# Designing a minibinder against a probable tail fiber assembly protein

The target is the probable tail fiber assembly protein of Acyrthosiphon pisum secondary endosymbiont phage 1.

Target sequence: MDCNRMVIMNSVNEETYYFGQRKLAWFAGSMKKDYIEAGSWDDKAKAVPYSVYREFALNPAPIGKTLGISEKGDPIWVDIPPKTKHQLITEAEDKKSGLMQGAREVISPLQDAIDLEMATQEETQKLTAWKRYRVLLNRLDTSNAPDIDWPKKPE

Starting binder: STVEVDVLVKDSPATDPNYVRVLTLEFENNGNKIKATLKFNKDGKADATATDEKGLIESIEAQQISPESPNEIEITIFYKDGSIAVALLVLN

A model of the two together, with the target as the first chain:
Amino acid sequence: MDCNRMVIMNSVNEETYYFGQRKLAWFAGSMKKDYIEAGSWDDKAKAVPYSVYREFALNPAPIGKTLGISEKGDPIWVDIPPKTKHQLITEAEDKKSGLMQGAREVISPLQDAIDLEMATQEETQKLTAWKRYRVLLNRLDTSNAPDIDWPKKPE
Amino acid sequence: STVEVDVLVKDSPATDPNYVRVLTLEFENNGNKIKATLKFNKDGKADATATDEKGLIESIEAQQISPESPNEIEITIFYKDGSIAVALLVLN
């Protein structure tokens, strides 16, 4: 737990909400000074009815949608753009790297037990399975992302 | 008018797969101690709940102001008497 500071406007009056057309960001107008001080205010921010703020700022996007902006500067739900081949390959490479690291963390202590002649039969079998997994994982060609046959992780 | 309060913040990865981040806040506003839990999805929208010492809060709402500003959190507190408070939390 960290101690921070928070600014509160205690008000019984109606709040006016703004949609930041440049940043696709949402602001309570009562906090405008504080957003400016933080460097976050959008100088093209546009006031919106609360119903618009509630739909687009407070609710999750519908499945397959993300927040966008219309030609008139209003918030709209837009389709999530399809990922490029490069993005898919990058994501696959990141996944492979993470799985390789996870395999190293399992294998390392099992290998130590073998090296010290302390391994149980179960540890020996587990080491063999995880080494096989790591070999298959290392051989993966990520250039065909997202169509990749990921090896099954051992138990 | 605006006031500044000290807030204890716990910022942690979510364990529930529907969320990516959990903020737990403890603070005092107008002599009322409040504990809030904000569970953020990947879009920066929160399922938010609060409990307060005096039982004055009806509900809360929270959002990260944009996906690109995850450390600027706007919180709206709805009181049972119909009044509202708006808060801005900026994390380092």

Every structure and binding effect described here is a computational prediction, not a measurement.

## The paired strands

Q: Trial 1 makes T2Y in the binder's first strand, where T2 rests against target V7 and M9. Is predicted binding gained or reduced?

A: Gained. Y2 keeps both contacts and adds a hydrogen bond to target D34, probably because tyrosine reaches farther than threonine. This variant becomes the parent sequence, the base for further mutations.

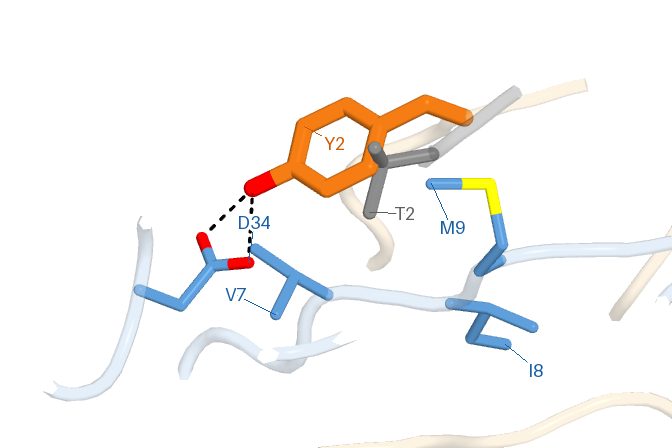
T2Y near target V7, M9 and D34, with the old side chain gray, the new one orange and target residues blue. These views use one predicted model apiece and draw its polar contacts as dashes; only those that persist from model to model count as bonds in the text.

Q: Trial 2 makes I84W/A85Y in strand 7. Binder I84 pairs its backbone with target S11 and V12, and binder A85 touches target N10. Does the target get a stronger predicted partner?

A: No, a far weaker one, with no reliable binding pose. Two large rings may crowd the strand pairing, though their effects cannot be separated.

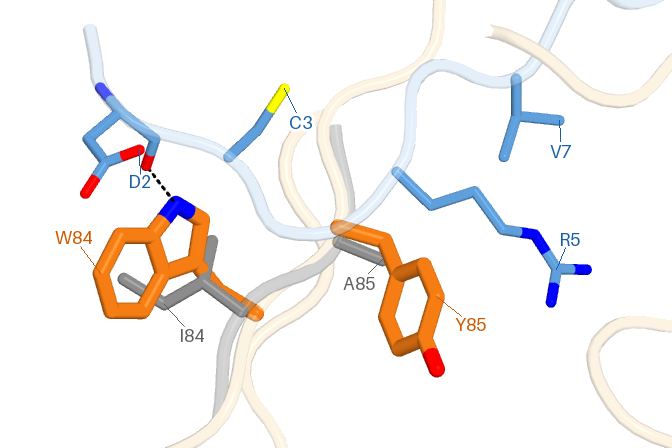
I84W/A85Y near target D2, C3, R5 and V7, with the parent overlaid.

Q: Trial 3 makes A85T alone, changing the alanine against target N10. Is the binder predicted to attach better?

A: No, about as before, so A85 stays. T85 hydrogen-bonds to target N10, a bond that may only replace one with water.

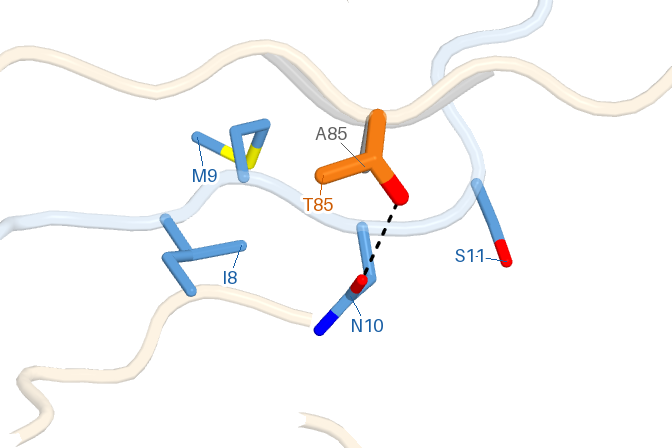
A85T beside target I8, M9, N10 and S11.

Q: Trial 4 makes A87W in strand 7, where alanine lies against target M6 and I8. Is predicted binding up, down or flat?

A: Flat, and A87 stays. The binder sits differently, with W87 against target V7 and M9, which suggests the ring does not fit the original site.

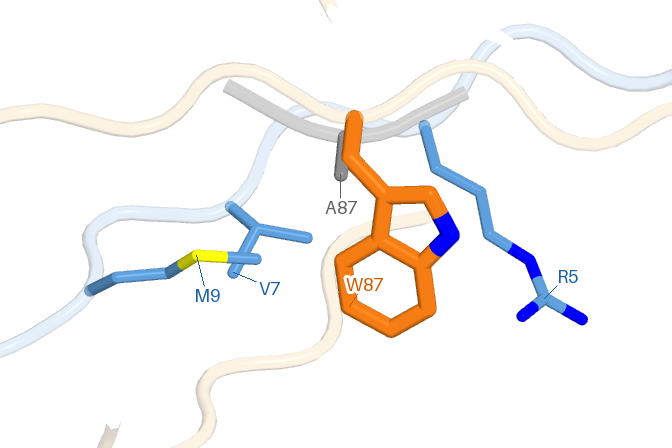
A87W near target R5, V7 and M9, with the parent overlaid.

Q: Trial 5 makes S1Q/A85L/L88H. Binder S1 and A85 contact target N10, while L88 in strand 7 pairs with target V7 and touches M31, D34 and Y35. Does predicted binding improve?

A: No, it is far worse, and the binder's placement is uncertain. Histidine may suit leucine's largely hydrophobic site poorly, but any of the mutations could be responsible.

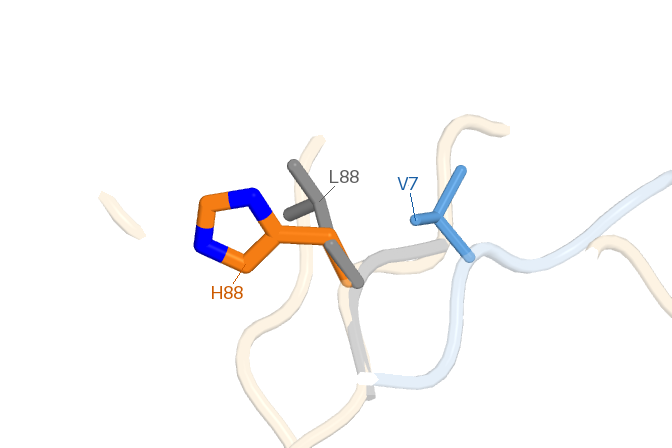
L88H near target V7, with the parent overlaid.

Q: Trial 6 makes Y2T/L8P in strand 1. Binder Y2 contacts target V7, M9 and D34, and binder L8 touches target C3. Is predicted binding gained or reduced?

A: Reduced. The binder shifts, T2 only grazes target V7, I8 and M9, and P8 meets target M1. Undoing the first trial's mutation probably hurts, and proline, lacking a backbone NH, may also distort the strand.

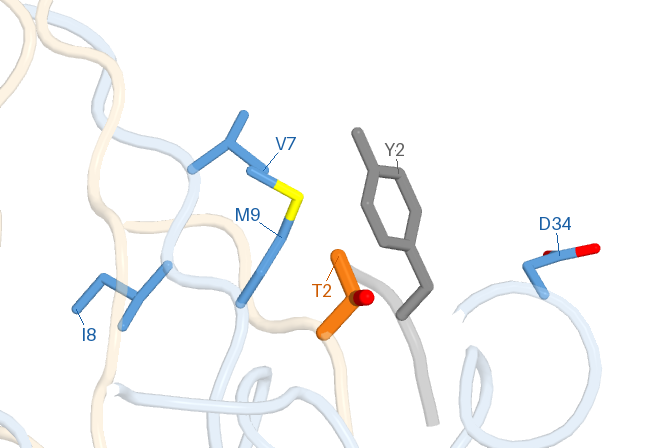
Y2T beside target V7, I8, M9 and D34.

## The strands and their flanking surfaces

Q: Trial 7 makes Y2L/K45H/L91M. Binder Y2 bonds to target D34, K45 in strand 4 bonds to the backbone of target F56 and A57, and loop residue L91 skims target N4. Does the target get a stronger predicted partner?

A: No, a weaker one. L2 retains only target V7, H45 has no stable contact, and M91 remains marginal. The lost hydrogen bonds are a plausible cause.

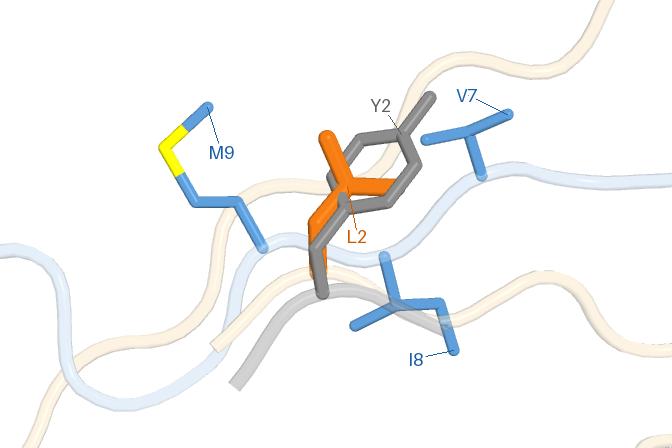
Y2L near target V7, I8 and M9, with the parent overlaid.

Q: Trial 8 makes V86L in strand 7, where valine pairs with target M9 and touches E15 and M31. Is the binder predicted to attach better?

A: No, about as before, so V86 stays. L86 preserves the backbone pairing and exchanges target M31 for V12, apparently an even trade.

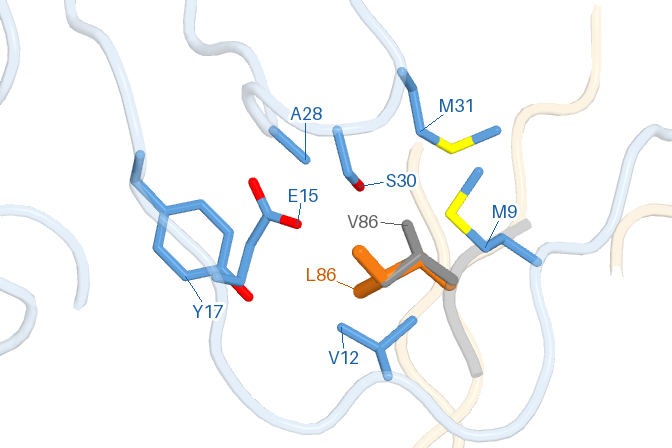
V86L among target M9, V12, E15 and M31.

Q: Trial 9 makes V3D/N30S/I65V. Binder V3 pairs with target I8. In the binder's loops, N30 brushes target N10, and I65 pairs with target W26 and touches Y35. Is predicted binding up, down or flat?

A: Sharply down, with no dependable pose. Aspartate is a poor strand former and may unsettle the first strand, although this trial does not isolate it.

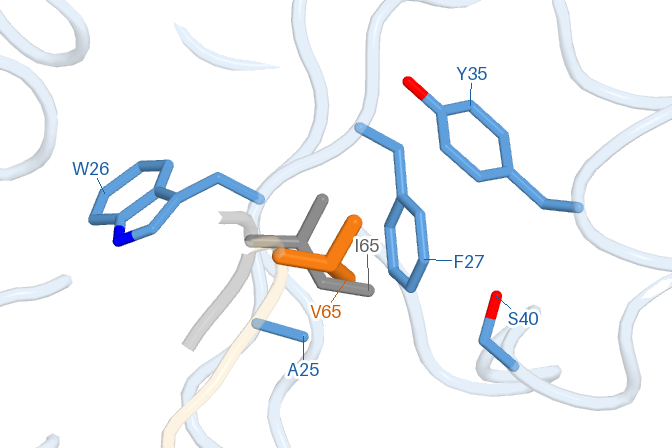
I65V near target W26, F27, Y35 and S40.

Q: Trial 10 makes T76V/L88Y. T76 in binder strand 6 grazes target Y17, and binder L88 lies against target M31, D34 and Y35. Does predicted binding improve?

A: No, it worsens, and no convincing pose emerges. Both trials replacing L88 lose ground, hinting that leucine fits better than a polar ring, but both carry other mutations.

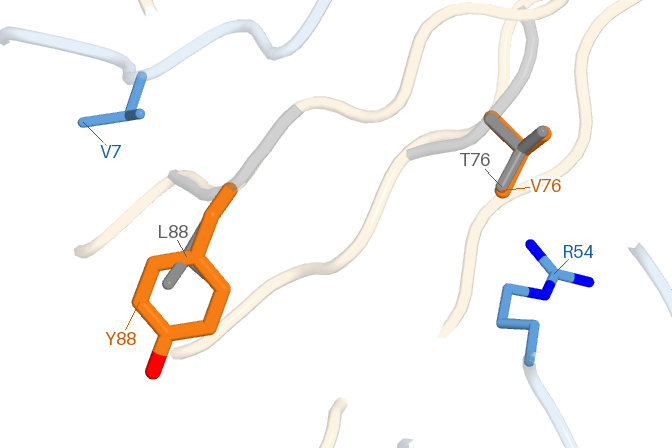
T76V/L88Y near target V7 and R54, with the parent overlaid.

Q: Trial 11 makes V7I/E26N/N30Y. Binder V7 pairs with target N4, E26 in strand 2 touches target M1, and binder N30 brushes target N10. Is predicted binding gained or reduced?

A: Neither; it is about unchanged, and the parent sequence stays. Binder I7 loses the backbone bond and N26 loses its contact. However, binder Y30 settles against target N10 and binder V90 pairs with target R5, which may compensate.

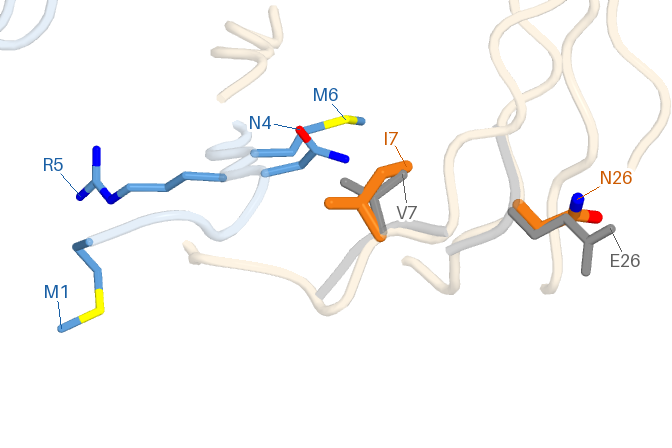
V7I/E26N beside target M1, N4, R5 and M6.

Q: Trial 12 makes N29H/E61L. N29 in binder strand 2 touches target I8 and bonds to N10. E61 in binder strand 5 bonds to target Y50 and forms a salt bridge with R54. Does the target get a stronger predicted partner?

A: No, a far weaker one that cannot be placed reliably. Histidine may fit poorly at position 29, or branched leucine at 61; the trial cannot distinguish them.

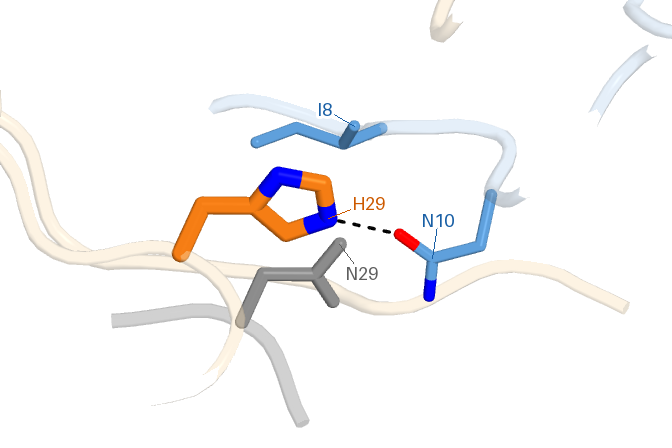
N29H beside target I8 and N10.

Q: Trial 13 makes Y2K/K10A/T76L. Binder Y2 bonds to target D34, K10 in strand 1 touches target M1, and binder T76 grazes target Y17. Is the binder predicted to attach better?

A: Yes, it attaches better in the model, and all three mutations enter the parent sequence. K2 still lies along target V7 and M9 and forms a salt bridge with D34. Binder A10 keeps target M1, and L76 rests on target Y17. Charge pairing and added hydrophobic contact may both help, but neither is isolated.

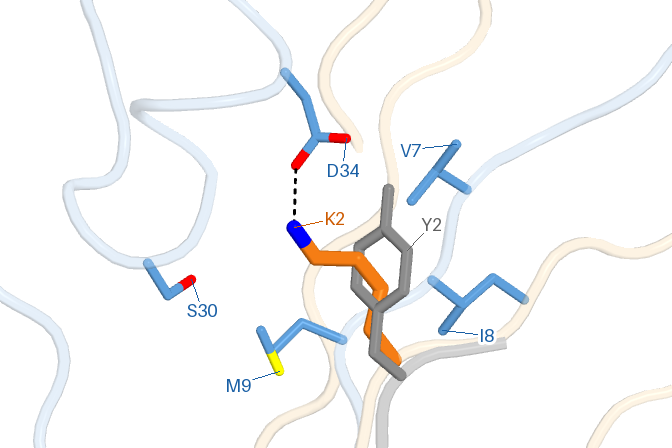
Y2K near target V7, M9, S30 and D34.

Q: Trial 14 makes A10K/I65L/E72F. Binder A10 touches target M1, binder I65 contacts target W26 and Y35, and E72 in strand 6 bonds to target S40. Is predicted binding up, down or flat?

A: Far down. K10 still touches target M1, but L65 makes only glancing contact, and F72 trades the hydrogen bond for packing against target Y35, A38 and S40. The new ring may displace the binder loop from that patch.

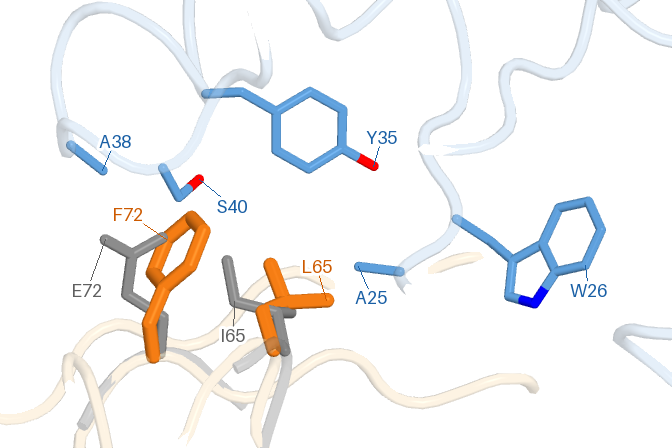
I65L/E72F near target W26, Y35, A38 and S40, with the parent overlaid.

Q: Trial 15 makes V7D/V86L. Binder V7 pairs with target N4 and touches M6, while binder V86 pairs with target M9 and touches M31. Does predicted binding improve?

A: No, it worsens. D7 scarcely reaches target N4, while L86 keeps its pairing. V86L alone is neutral in the earlier parent sequence, so the likelier cause is a charge beside hydrophobic target M6.

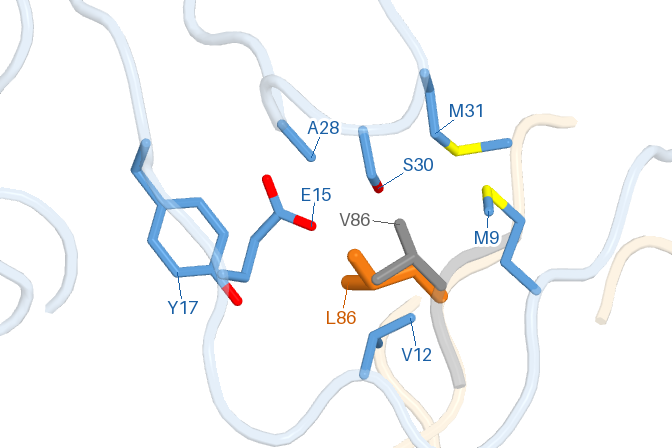
V86L among target M9, V12, E15 and M31.

## Strand 5 and the following loop

Q: Trial 16 makes E61M/I65F. In the parent sequence, E61 now only rests against target L58, and I65 pairs with target W26 and touches Y35. Is predicted binding gained or reduced?

A: Gained, slightly, and both mutations are kept. M61 stays against target L58. F65 gives up the backbone bond but contacts target F27, Y35 and S40. Methionine beside leucine and a ring among aromatics are plausible matches, though their contributions are not separated.

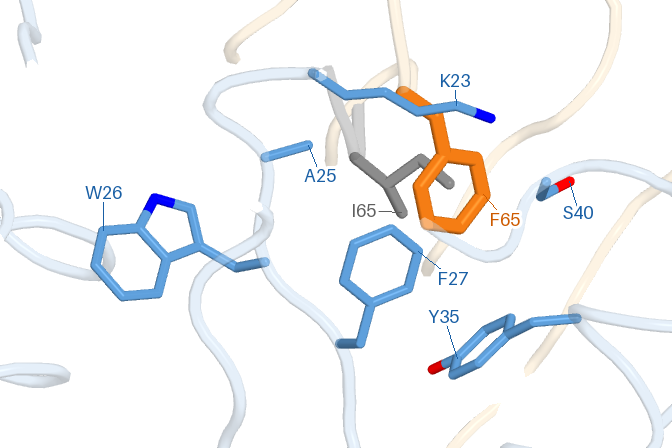
I65F near target W26, F27, Y35 and S40.

Q: Trial 17 makes E68F at a binder loop position with no lasting target contact. Does the target get a stronger predicted partner?

A: No, a far weaker one. F68 finds no lasting contact either, while binder M61 and Q63 lose their packing against target L58 and W26, respectively. Contacts at position 68 do not explain the drop.

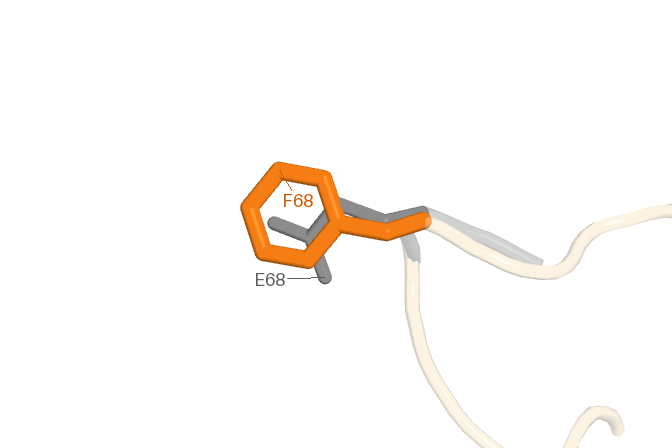
E68F with the parent overlaid and no target residue close enough to draw.

## The interface as a whole

The best design comes from trial 16 and carries T2K/K10A/E61M/I65F/T76L. It is predicted to bind far better than the start, with moderate confidence in the modelled interface.

Final binder: SKVEVDVLVADSPATDPNYVRVLTLEFENNGNKIKATLKFNKDGKADATATDEKGLIESIMAQQFSPESPNEIEILIFYKDGSIAVALLVLN

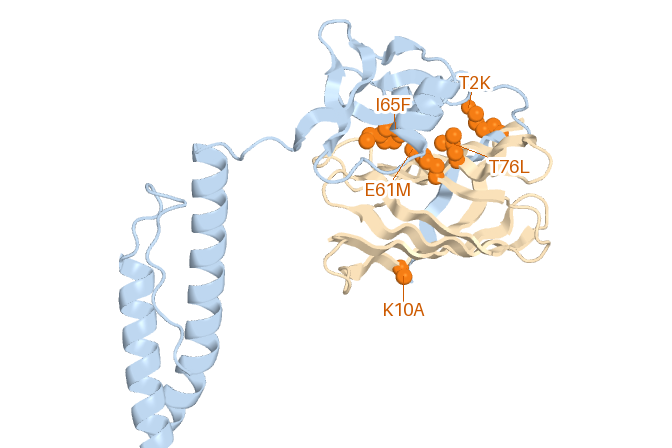
The final complex, with the target pale blue, the binder pale orange and side chains that differ from the start as orange spheres.

The predictions favor a binder that pairs its backbone with target residues 2 to 12, through binder positions 1, 3, 5, 7 and 9 on one strand and 84, 86 and 88 on another. Aliphatic side chains suit binder positions 3, 5, 7, 86 and 88, and small ones at 85 and 87 preserve the pose. Position 2 appears to need a long side chain that lies across target V7 and M9 and bonds to D34, as tyrosine and lysine do.

Around these strands, the favored binder places hydrophobic L76 on target Y17, M61 on target L58, and F65 on target F27 and Y35, although each is tested only in combination. It retains polar N29, K45, E68 and E72.

The predictions argue against phenylalanine at binder position 68. Less directly, because the mutations come in groups, they also disfavor aspartate at 3 or 7, proline at 8, bulky residues at 84 and 85, and polar rings at 88.